Nanobody variants against a Holophagaceae RelE/ParE family toxin

Target, a type II toxin-antitoxin system RelE/ParE family toxin from Holophagaceae (possibly a single domain of it): MATLKILFTDRALREMREILGFIAQDNPGAASDLAEQIMKSLDNKARFPKSGRRIPEAPDHPARELILPPCRIFYSMNEKALHVLGLIRSEQQFLLSRLGH

Starting nanobody, numbered sequentially along the chain: QVQLVETGGGLVQAGGSLRLSCAASGNFFLIFSMGWYRQAPGKQRELVAAIIGSRRIDYADSVQGRFTISRDNAKNAVYLQMNSLTPEDTAVYFCNARVLRLGREPTYLEYWGQGTQVTVSS

Modelled complex:
Amino acid sequence: MATLKILFTDRALREMREILGFIAQDNPGAASDLAEQIMKSLDNKARFPKSGRRIPEAPDHPARELILPPCRIFYSMNEKALHVLGLIRSEQQFLLSRLGH
Amino acid sequence: QVQLVETGGGLVQAGGSLRLSCAASGNFFLIFSMGWYRQAPGKQRELVAAIIGSRRIDYADSVQGRFTISRDNAKNAVYLQMNSLTPEDTAVYFCNARVLRLGREPTYLEYWGQGTQVTVSS
């Protein structure tokens, strides 16, 4: 199977930096571990992009989610790329605007 | 741009010890792994030891039990304690770092130090 290129939106980049930066203040090693887990999980979705489930709060939206505690990661795909749309911690409220309309 | 600065190489008698140090500096988001490779004359560069993430450590079979890798996260530095050295450990030792650079297209970048000579005499 072809592996899609992974592209981050500006929102997803800010959100990833915020989550990892907060962790890194007290535990740089844990931030590095989570970053590795995030990128490894995204590589898996780049190989199998339809394996993520639809977003329960927005089931009609074509974006999918990847659950990687403590994070929920939102992505979409086309034939060229997997687009990371946003990341939240699991306790954060989901907002449809996060998916970019 | 990331720079890796190695120290601690030199000449030592067989059975002796050395400690190598490598510090990373520059502009990066996160260091994914740091480690040591070595290259003896006429041979290919080979992994010696690496730390991946917070606690995953890989050692080459030939150094298991004799070498210990450790990391100082505050300094972005990695250390290689080499005990029970033999002439077969003679090589140039290179620090390696793999960093994650975030951007629209995230990239893993690999950086190498200049190398430090370790010579073990019989």

All structures here are computed, as is every judgment that binding rises, falls or holds; none is measured.

Variant 1. Following Phe29→Asn, Arg56→Lys and Leu102→Ile, the nanobody is predicted to bind more weakly than the starting design, which remains the reference. In that design, CDR1 Phe29 lies against target Arg17 and Leu20. CDR3 Leu102 rests on target Leu13, Met16 and Arg17 and makes a backbone hydrogen bond to Arg17, while CDR2 Arg56 has no lasting contact. The variant cannot be placed reliably, so its contacts are unknown. Losing a ring and reshaping a leucine could each spoil the fit to this largely hydrophobic helical surface, but their effects cannot be separated.

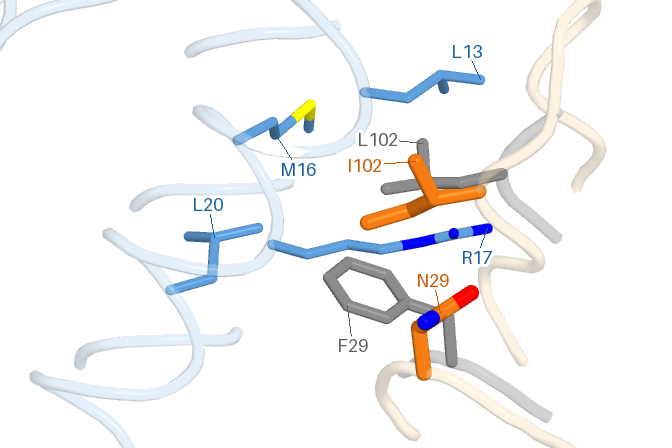
Binder Leu102→Ile and Phe29→Asn, with old side chains in gray, new ones in orange, and target Leu13, Met16, Arg17 and Leu20 in blue. Each close-up shows one of several predicted models, with close polar atoms joined by dashes; the description keeps to bonds found in a majority of the models.

Variant 2. For Ser54→Arg in CDR2, the computed result is a loss of binding relative to the reference. The serine sits against target Gly29 and hydrogen-bonds to target Asp33 through both backbone and side chain. Arginine might seem a natural partner for an aspartate, yet no dependable pose emerges. A likely reading is that a short hydroxyl side chain suits this close approach to the helix and a longer one does not. Ser54 stays.

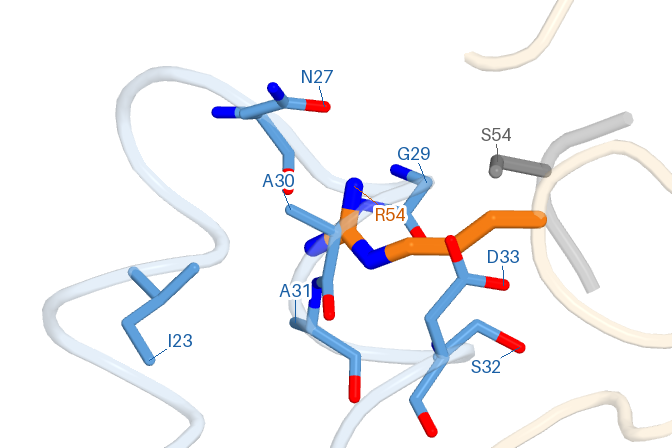
Binder Ser54→Arg, laid onto the earlier design's pose, near target Asn27, Gly29, Ala30, Ser32 and Asp33.

Variant 3. Gly53→Thr with Pro106→Gln is expected to weaken the complex. In the reference, CDR2 Gly53 only grazes target Ser32 and Asp33, and CDR3 Pro106 nestles against target Phe8 and Met39. The variant's position on the target is uncertain. Threonine may crowd the loop beside binder Ser54, and glutamine brings a polar amide to a hydrophobic site; either could account for the loss. Neither is kept.

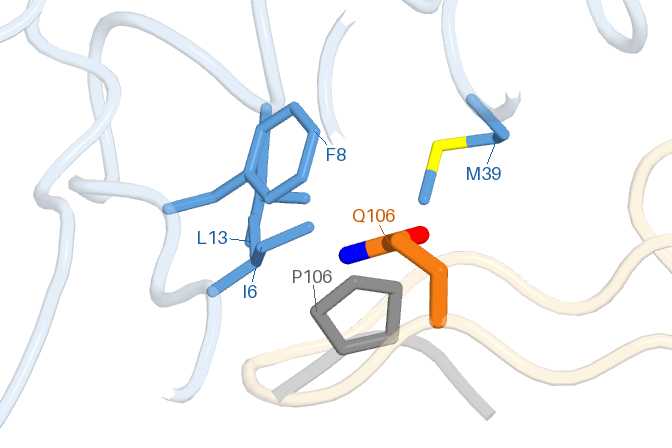
Binder Pro106→Gln beside target Ile6, Phe8, Leu13 and Met39.

Variant 4. Against the reference, Gly103→Thr is predicted to make the nanobody a better binder. This CDR3 position brushes target Phe8 and Leu13 both before and after, so the contacts do not explain the gain. Threonine allows fewer backbone conformations than glycine and may steady the loop between binder Leu102 and Arg104. This variant becomes the reference.

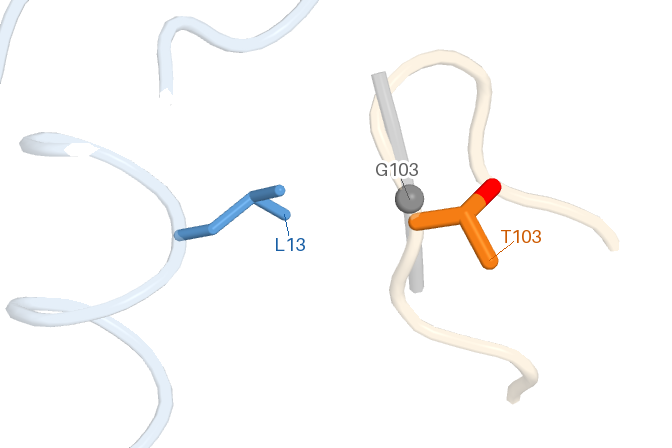
Binder Gly103→Thr next to target Leu13.

Variant 5. With Phe32→Asn, Asp58→Glu and Tyr108→Phe, the nanobody is modelled as binding more strongly. In CDR1, Phe32 simply leans on target Glu36, whereas the asparagine hydrogen-bonds to target Ser32 and Glu36 and also makes a backbone hydrogen bond to that serine. In CDR3, Tyr108 only skims target Ala35, Glu36 and Met39, whereas Phe108 settles onto Glu36 and Met39. CDR2 position 58 has no persistent contact in either form. An amide facing polar groups and a nonpolar ring facing methionine both make chemical sense, though neither is tested alone. All three substitutions enter the reference.

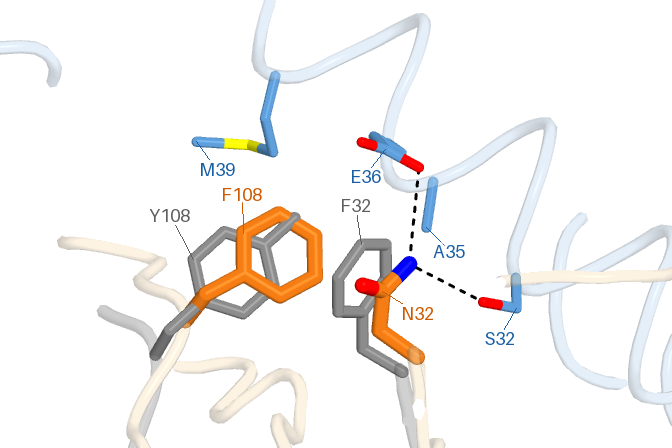
Binder Phe32→Asn and Tyr108→Phe with target Ser32, Ala35, Glu36 and Met39.

Variant 6. For Pro106→Met, the predicted result is rough parity with the reference. Methionine keeps the proline's contacts with target Phe8 and Met39 and extends to target Met16, and binder Arg104 gains packing against target Leu7. However, binder Leu102 loses its packing on target Leu13 and Met16 and its backbone hydrogen bond to target Arg17. The site appears to accept a longer hydrophobic side chain, with the gain offset elsewhere in the loop. Pro106 is retained.

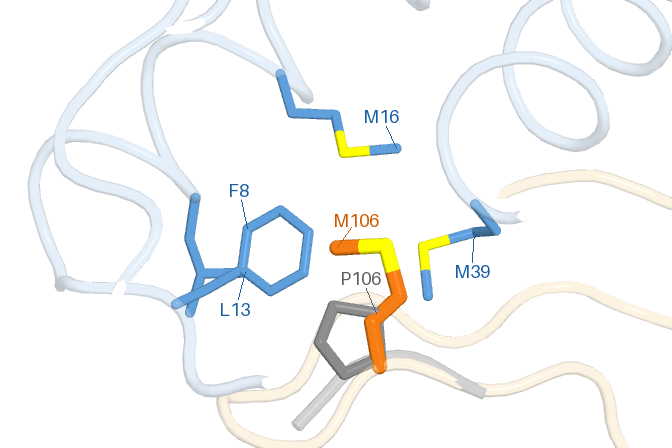
Binder Pro106→Met among target Phe8, Leu13, Met16 and Met39.

Variant 7. Phe28→Ile in CDR1 with Thr107→Ser in CDR3 is expected to strengthen the complex. Neither position holds a contact with the target before or after, but their neighbors shift. Binder Phe29 now reaches target Gly21, binder Phe108 adds target Ala35, and binder Leu30 trades target Leu20 for target Ser32. The benefit may therefore be indirect, through the way the loops sit, and it cannot be assigned to either substitution. Both are carried into the new reference.

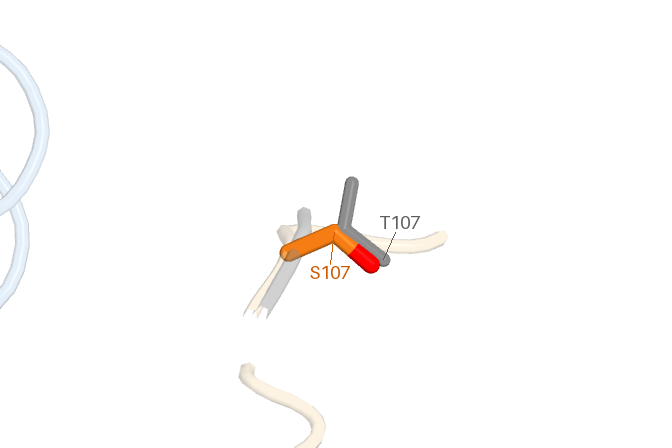
Binder Thr107→Ser, with no target residue close enough to be drawn.

Variant 8. Against the reference, Phe29→Ile, Leu102→Ile and Arg104→Thr are together predicted to leave a much poorer binder. In the reference, Phe29 covers target Arg17, Leu20 and Gly21, and Leu102 covers target Leu13, Met16 and Arg17. CDR3 Arg104 forms a backbone-to-backbone hydrogen bond with target Phe8 and a salt bridge with target Asp10. No reliable pose is found for the variant. Each replacement branches close to the backbone, which may fit these surfaces poorly, and threonine cannot supply the charge. The individual costs are unknown, and the reference stands.

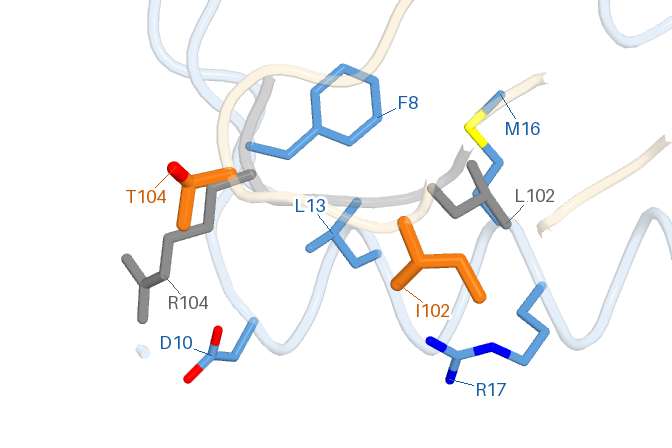
Binder Arg104→Thr and Leu102→Ile with target Phe8, Asp10, Leu13, Met16 and Arg17.

Variant 9. Following Phe29→Tyr and Leu102→Trp, the nanobody is predicted to bind far more weakly. Trp102 keeps the leucine's partners and adds target Leu20, while Tyr29 gives up target Leu20 and Gly21 and holds only Arg17. Binder Asn32 loses its backbone hydrogen bond to target Ser32, and binder Phe108 leaves target Met39, although binder Arg98 gains a salt bridge to target Glu36. The enlarged rings may compete for the same stretch of helix and unsettle the rest of the interface. Both substitutions are dropped.

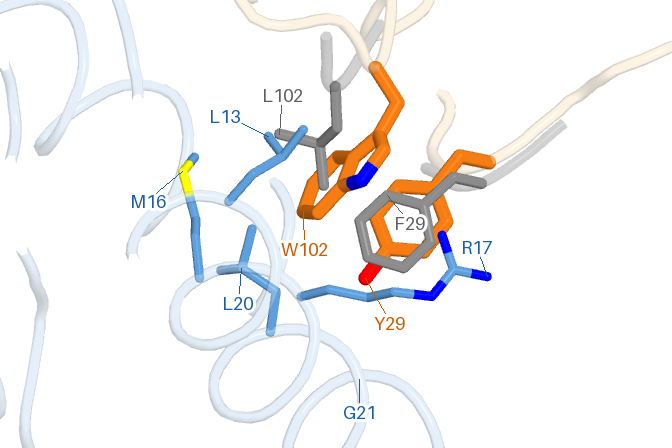
Binder Leu102→Trp and Phe29→Tyr against target Leu13, Met16, Arg17, Leu20 and Gly21.

Variant 10. For Asn32→Asp, Ser54→Asn and Leu100→Arg, the computed result is a large loss of binding. The variant has no trustworthy pose, but the reference suggests several causes. Aspartate cannot donate hydrogen bonds as the asparagine amide does, and it would put negative charge beside target Glu36. Asparagine at 54 is bulkier than the serine that bonds to target Asp33. Arginine brings charge to a CDR3 position where leucine lightly touches nonpolar target Met16, Leu20 and Ala35. Any of these may contribute, and none is adopted.

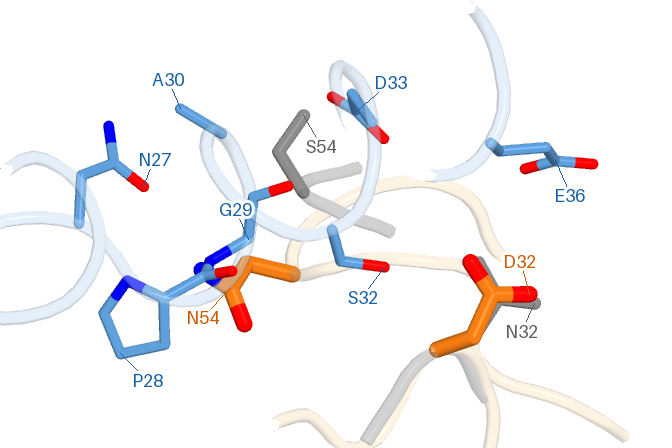
Binder Ser54→Asn and Asn32→Asp, laid onto the earlier design's pose, near target Gly29, Ser32, Asp33 and Glu36.

Variant 11. Ile52→Val with Leu102→Gln is expected to weaken the complex greatly. CDR2 Ile52 has only a marginal contact with target Glu36, which valine does not maintain. Gln102 stays against target Arg17 but loses target Leu13 and Met16. A polar amide is a poor match for those hydrophobic side chains, making position 102 the likelier cause, although the valine may share in it. The reference is unchanged.

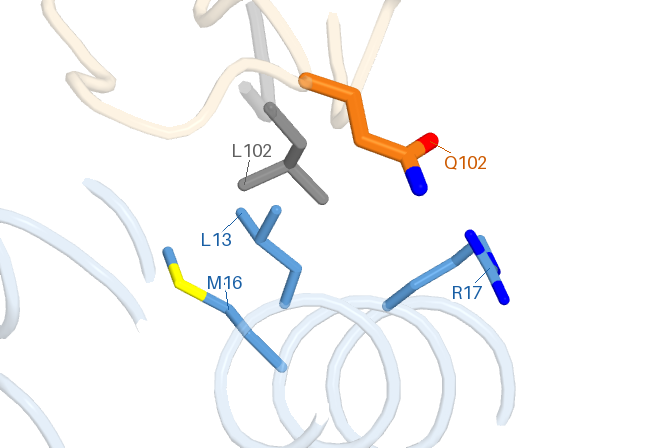
Binder Leu102→Gln beside target Leu13, Met16 and Arg17.

Variant 12. Against the reference, Arg104→Ser with Glu105→Met is predicted to leave binding about the same. Ser104 preserves the backbone hydrogen bond with target Phe8 but lacks the salt bridge to target Asp10. At the next CDR3 position, methionine keeps the glutamate's packing on target Leu7 but loses both packing and salt bridge with target Lys5. Along this target strand, backbone pairing and nonpolar contact seem to matter more than the charges, unless one substitution compensates for the other. The reference keeps Arg104 and Glu105.

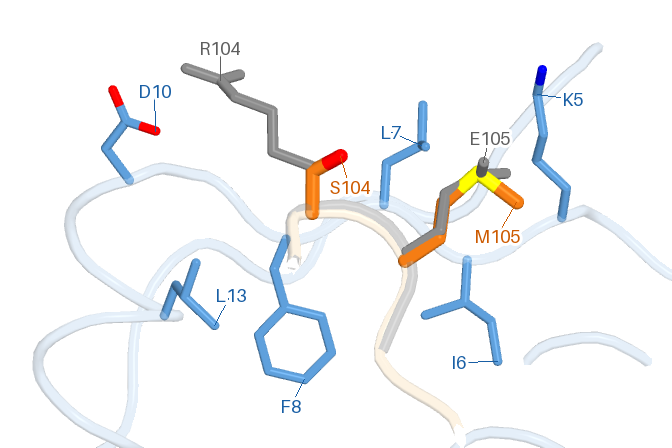
Binder Arg104→Ser and Glu105→Met along target Lys5, Ile6, Leu7, Phe8 and Asp10.

Variant 13. After Phe108→Leu, the nanobody is modelled as binding more weakly. The phenylalanine spans target Ala35, Glu36 and Met39, whereas leucine keeps no stable contact. The losses spread: binder Phe29 leaves target Gly21, binder Asn32 loses its backbone hydrogen bond to target Ser32, and binder Glu105 loses its salt bridge to target Lys5. Hydrophobicity alone seems insufficient here, and the ring's reach and flat face probably matter. Phe108 stays.

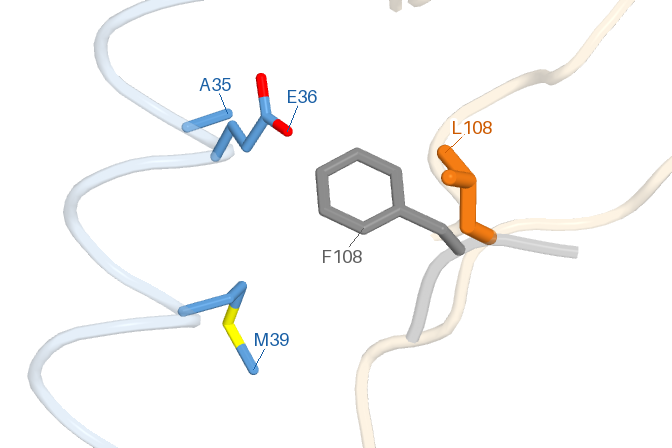
Binder Phe108→Leu facing target Ala35, Glu36 and Met39.

Variant 14. For Gly53→His, the predicted result is a loss relative to the reference. Glycine just skirts target Gly29, Ser32 and Asp33, while histidine presses against target Ser32 and hydrogen-bonds to Asp33. The salt bridge from binder Arg98 to target Glu36 also appears. But binder Ser54 loses its packing on target Gly29 and its side-chain hydrogen bond to Asp33. A side chain at 53 seems to displace a well-placed neighbor, which would also fit the threonine in variant 3. Gly53 is retained.

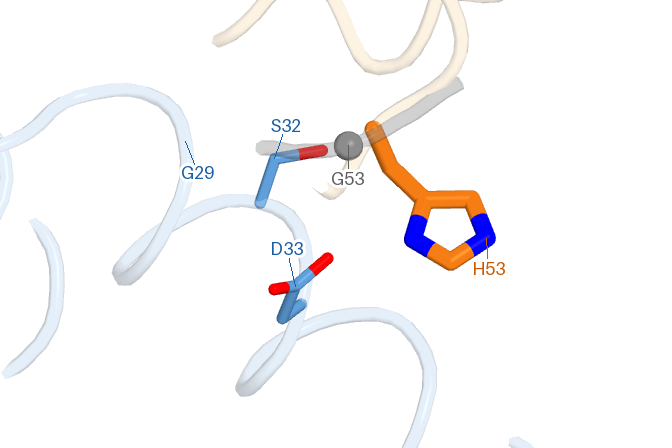
Binder Gly53→His near target Gly29, Ser32 and Asp33.

Variant 15. Leu30→Asn with Leu100→Phe is expected to weaken the complex. CDR1 Leu30 lies on target Ala31 and Ser32; asparagine hydrogen-bonds to and packs against the serine but loses the alanine. Phe100 turns the leucine's glancing contacts into packing on target Met16, Ala35 and Met39, and binder Arg98 again pairs with target Glu36. Meanwhile binder Phe29 loses target Gly21, and binder Asn32 loses its backbone hydrogen bond to target Ser32. The new contacts may come at the expense of how CDR1 sits, though either substitution could be responsible. Neither is kept.

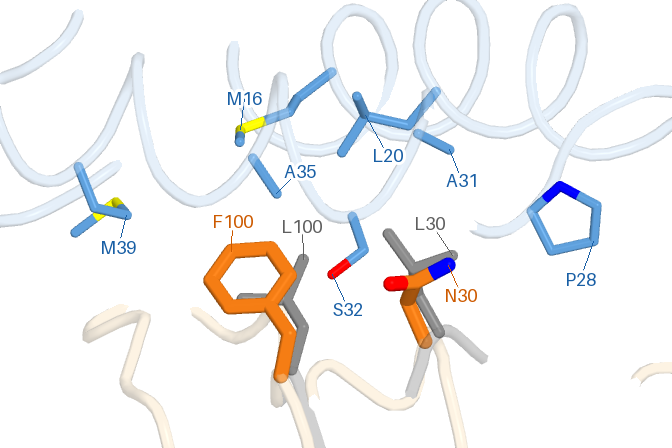
Binder Leu30→Asn and Leu100→Phe with target Met16, Leu20, Ala31, Ser32, Ala35 and Met39.

Variant 16. Against the reference, Phe29→Leu is predicted to leave a poorer binder. Leucine holds target Arg17 but no longer reaches target Leu20 or Gly21. Glycine leaves a shallow place on a helix that a flat, nonpolar ring can cover. That would explain why leucine falls short, and it is consistent with the earlier variants carrying asparagine, isoleucine or the more polar tyrosine here. Phe29 stays.

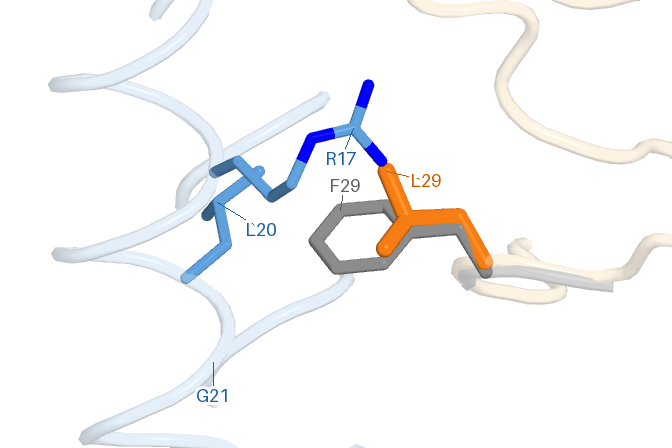
Binder Phe29→Leu against target Arg17, Leu20 and Gly21.

Variant 17. Following Leu102→Trp and Thr103→Leu, the nanobody is predicted to bind more weakly. Trp102 again adds target Leu20 to the leucine's contacts, while Leu103 loses the threonine's faint contact with target Phe8 and Leu13. Binder Pro106 gains target Met16, and binder Arg98 pairs with target Glu36. CDR1 gives ground, however: Phe29 loses target Gly21, and Leu30 and Asn32 lose their packing and backbone hydrogen bond, respectively, with target Ser32. As in variant 9, tryptophan may be too bulky to coexist with a well-seated CDR1, though it is never tested alone. The reference stands.

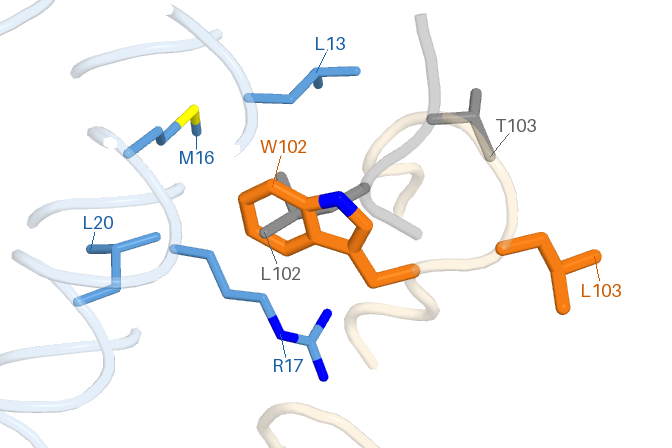
Binder Leu102→Trp and Thr103→Leu with target Leu13, Met16, Arg17 and Leu20.

The best design overall is variant 7, which carries Phe28→Ile, Phe32→Asn, Asp58→Glu, Gly103→Thr, Thr107→Ser and Tyr108→Phe. It is predicted to bind far better than the starting nanobody, with moderate confidence in the modelled interface.

Final sequence: QVQLVETGGGLVQAGGSLRLSCAASGNIFLINSMGWYRQAPGKQRELVAAIIGSRRIEYADSVQGRFTISRDNAKNAVYLQMNSLTPEDTAVYFCNARVLRLTREPSFLEYWGQGTQVTVSS

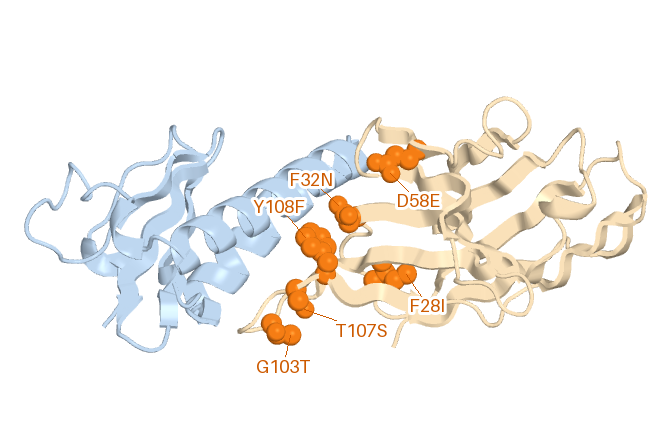
The whole final complex, with the target in pale blue, the binder in pale orange, and side chains that differ from the start as orange spheres.

The predictions favor a binder that covers the target's hydrophobic helical surfaces with closely fitted side chains. They favor phenylalanine at binder position 29 over target Arg17, Leu20 and Gly21, and at 108 over target Ala35, Glu36 and Met39; leucine is a poorer substitute at both. Leucine is preferred at 102 against target Leu13, Met16 and Arg17, although its replacements all came with other substitutions. Position 106 suits proline or methionine against target Phe8 and Met39, and the best design keeps Leu30 on target Ala31 and Ser32.

On the polar patch, the predictions favor small, neutral hydrogen-bonding residues: binder Asn32 toward target Ser32 and Glu36, and binder Ser54 toward target Asp33, with glycine at 53 leaving it room. Along the target strand, binder position 104 pairs its backbone with Phe8 and position 105 packs against Leu7, while their salt bridges appear replaceable. Threonine is favored over glycine at 103 despite making little contact.

The computed results argue against added bulk at binder positions 53 and 54 and, less directly, against tryptophan at 102, polar side chains on the hydrophobic surfaces, and negative charge beside target Glu36. Extra contacts are not enough: those from larger side chains repeatedly come with losses elsewhere, and the salt bridge from binder Arg98 to target Glu36 is gained only in variants predicted to bind more weakly.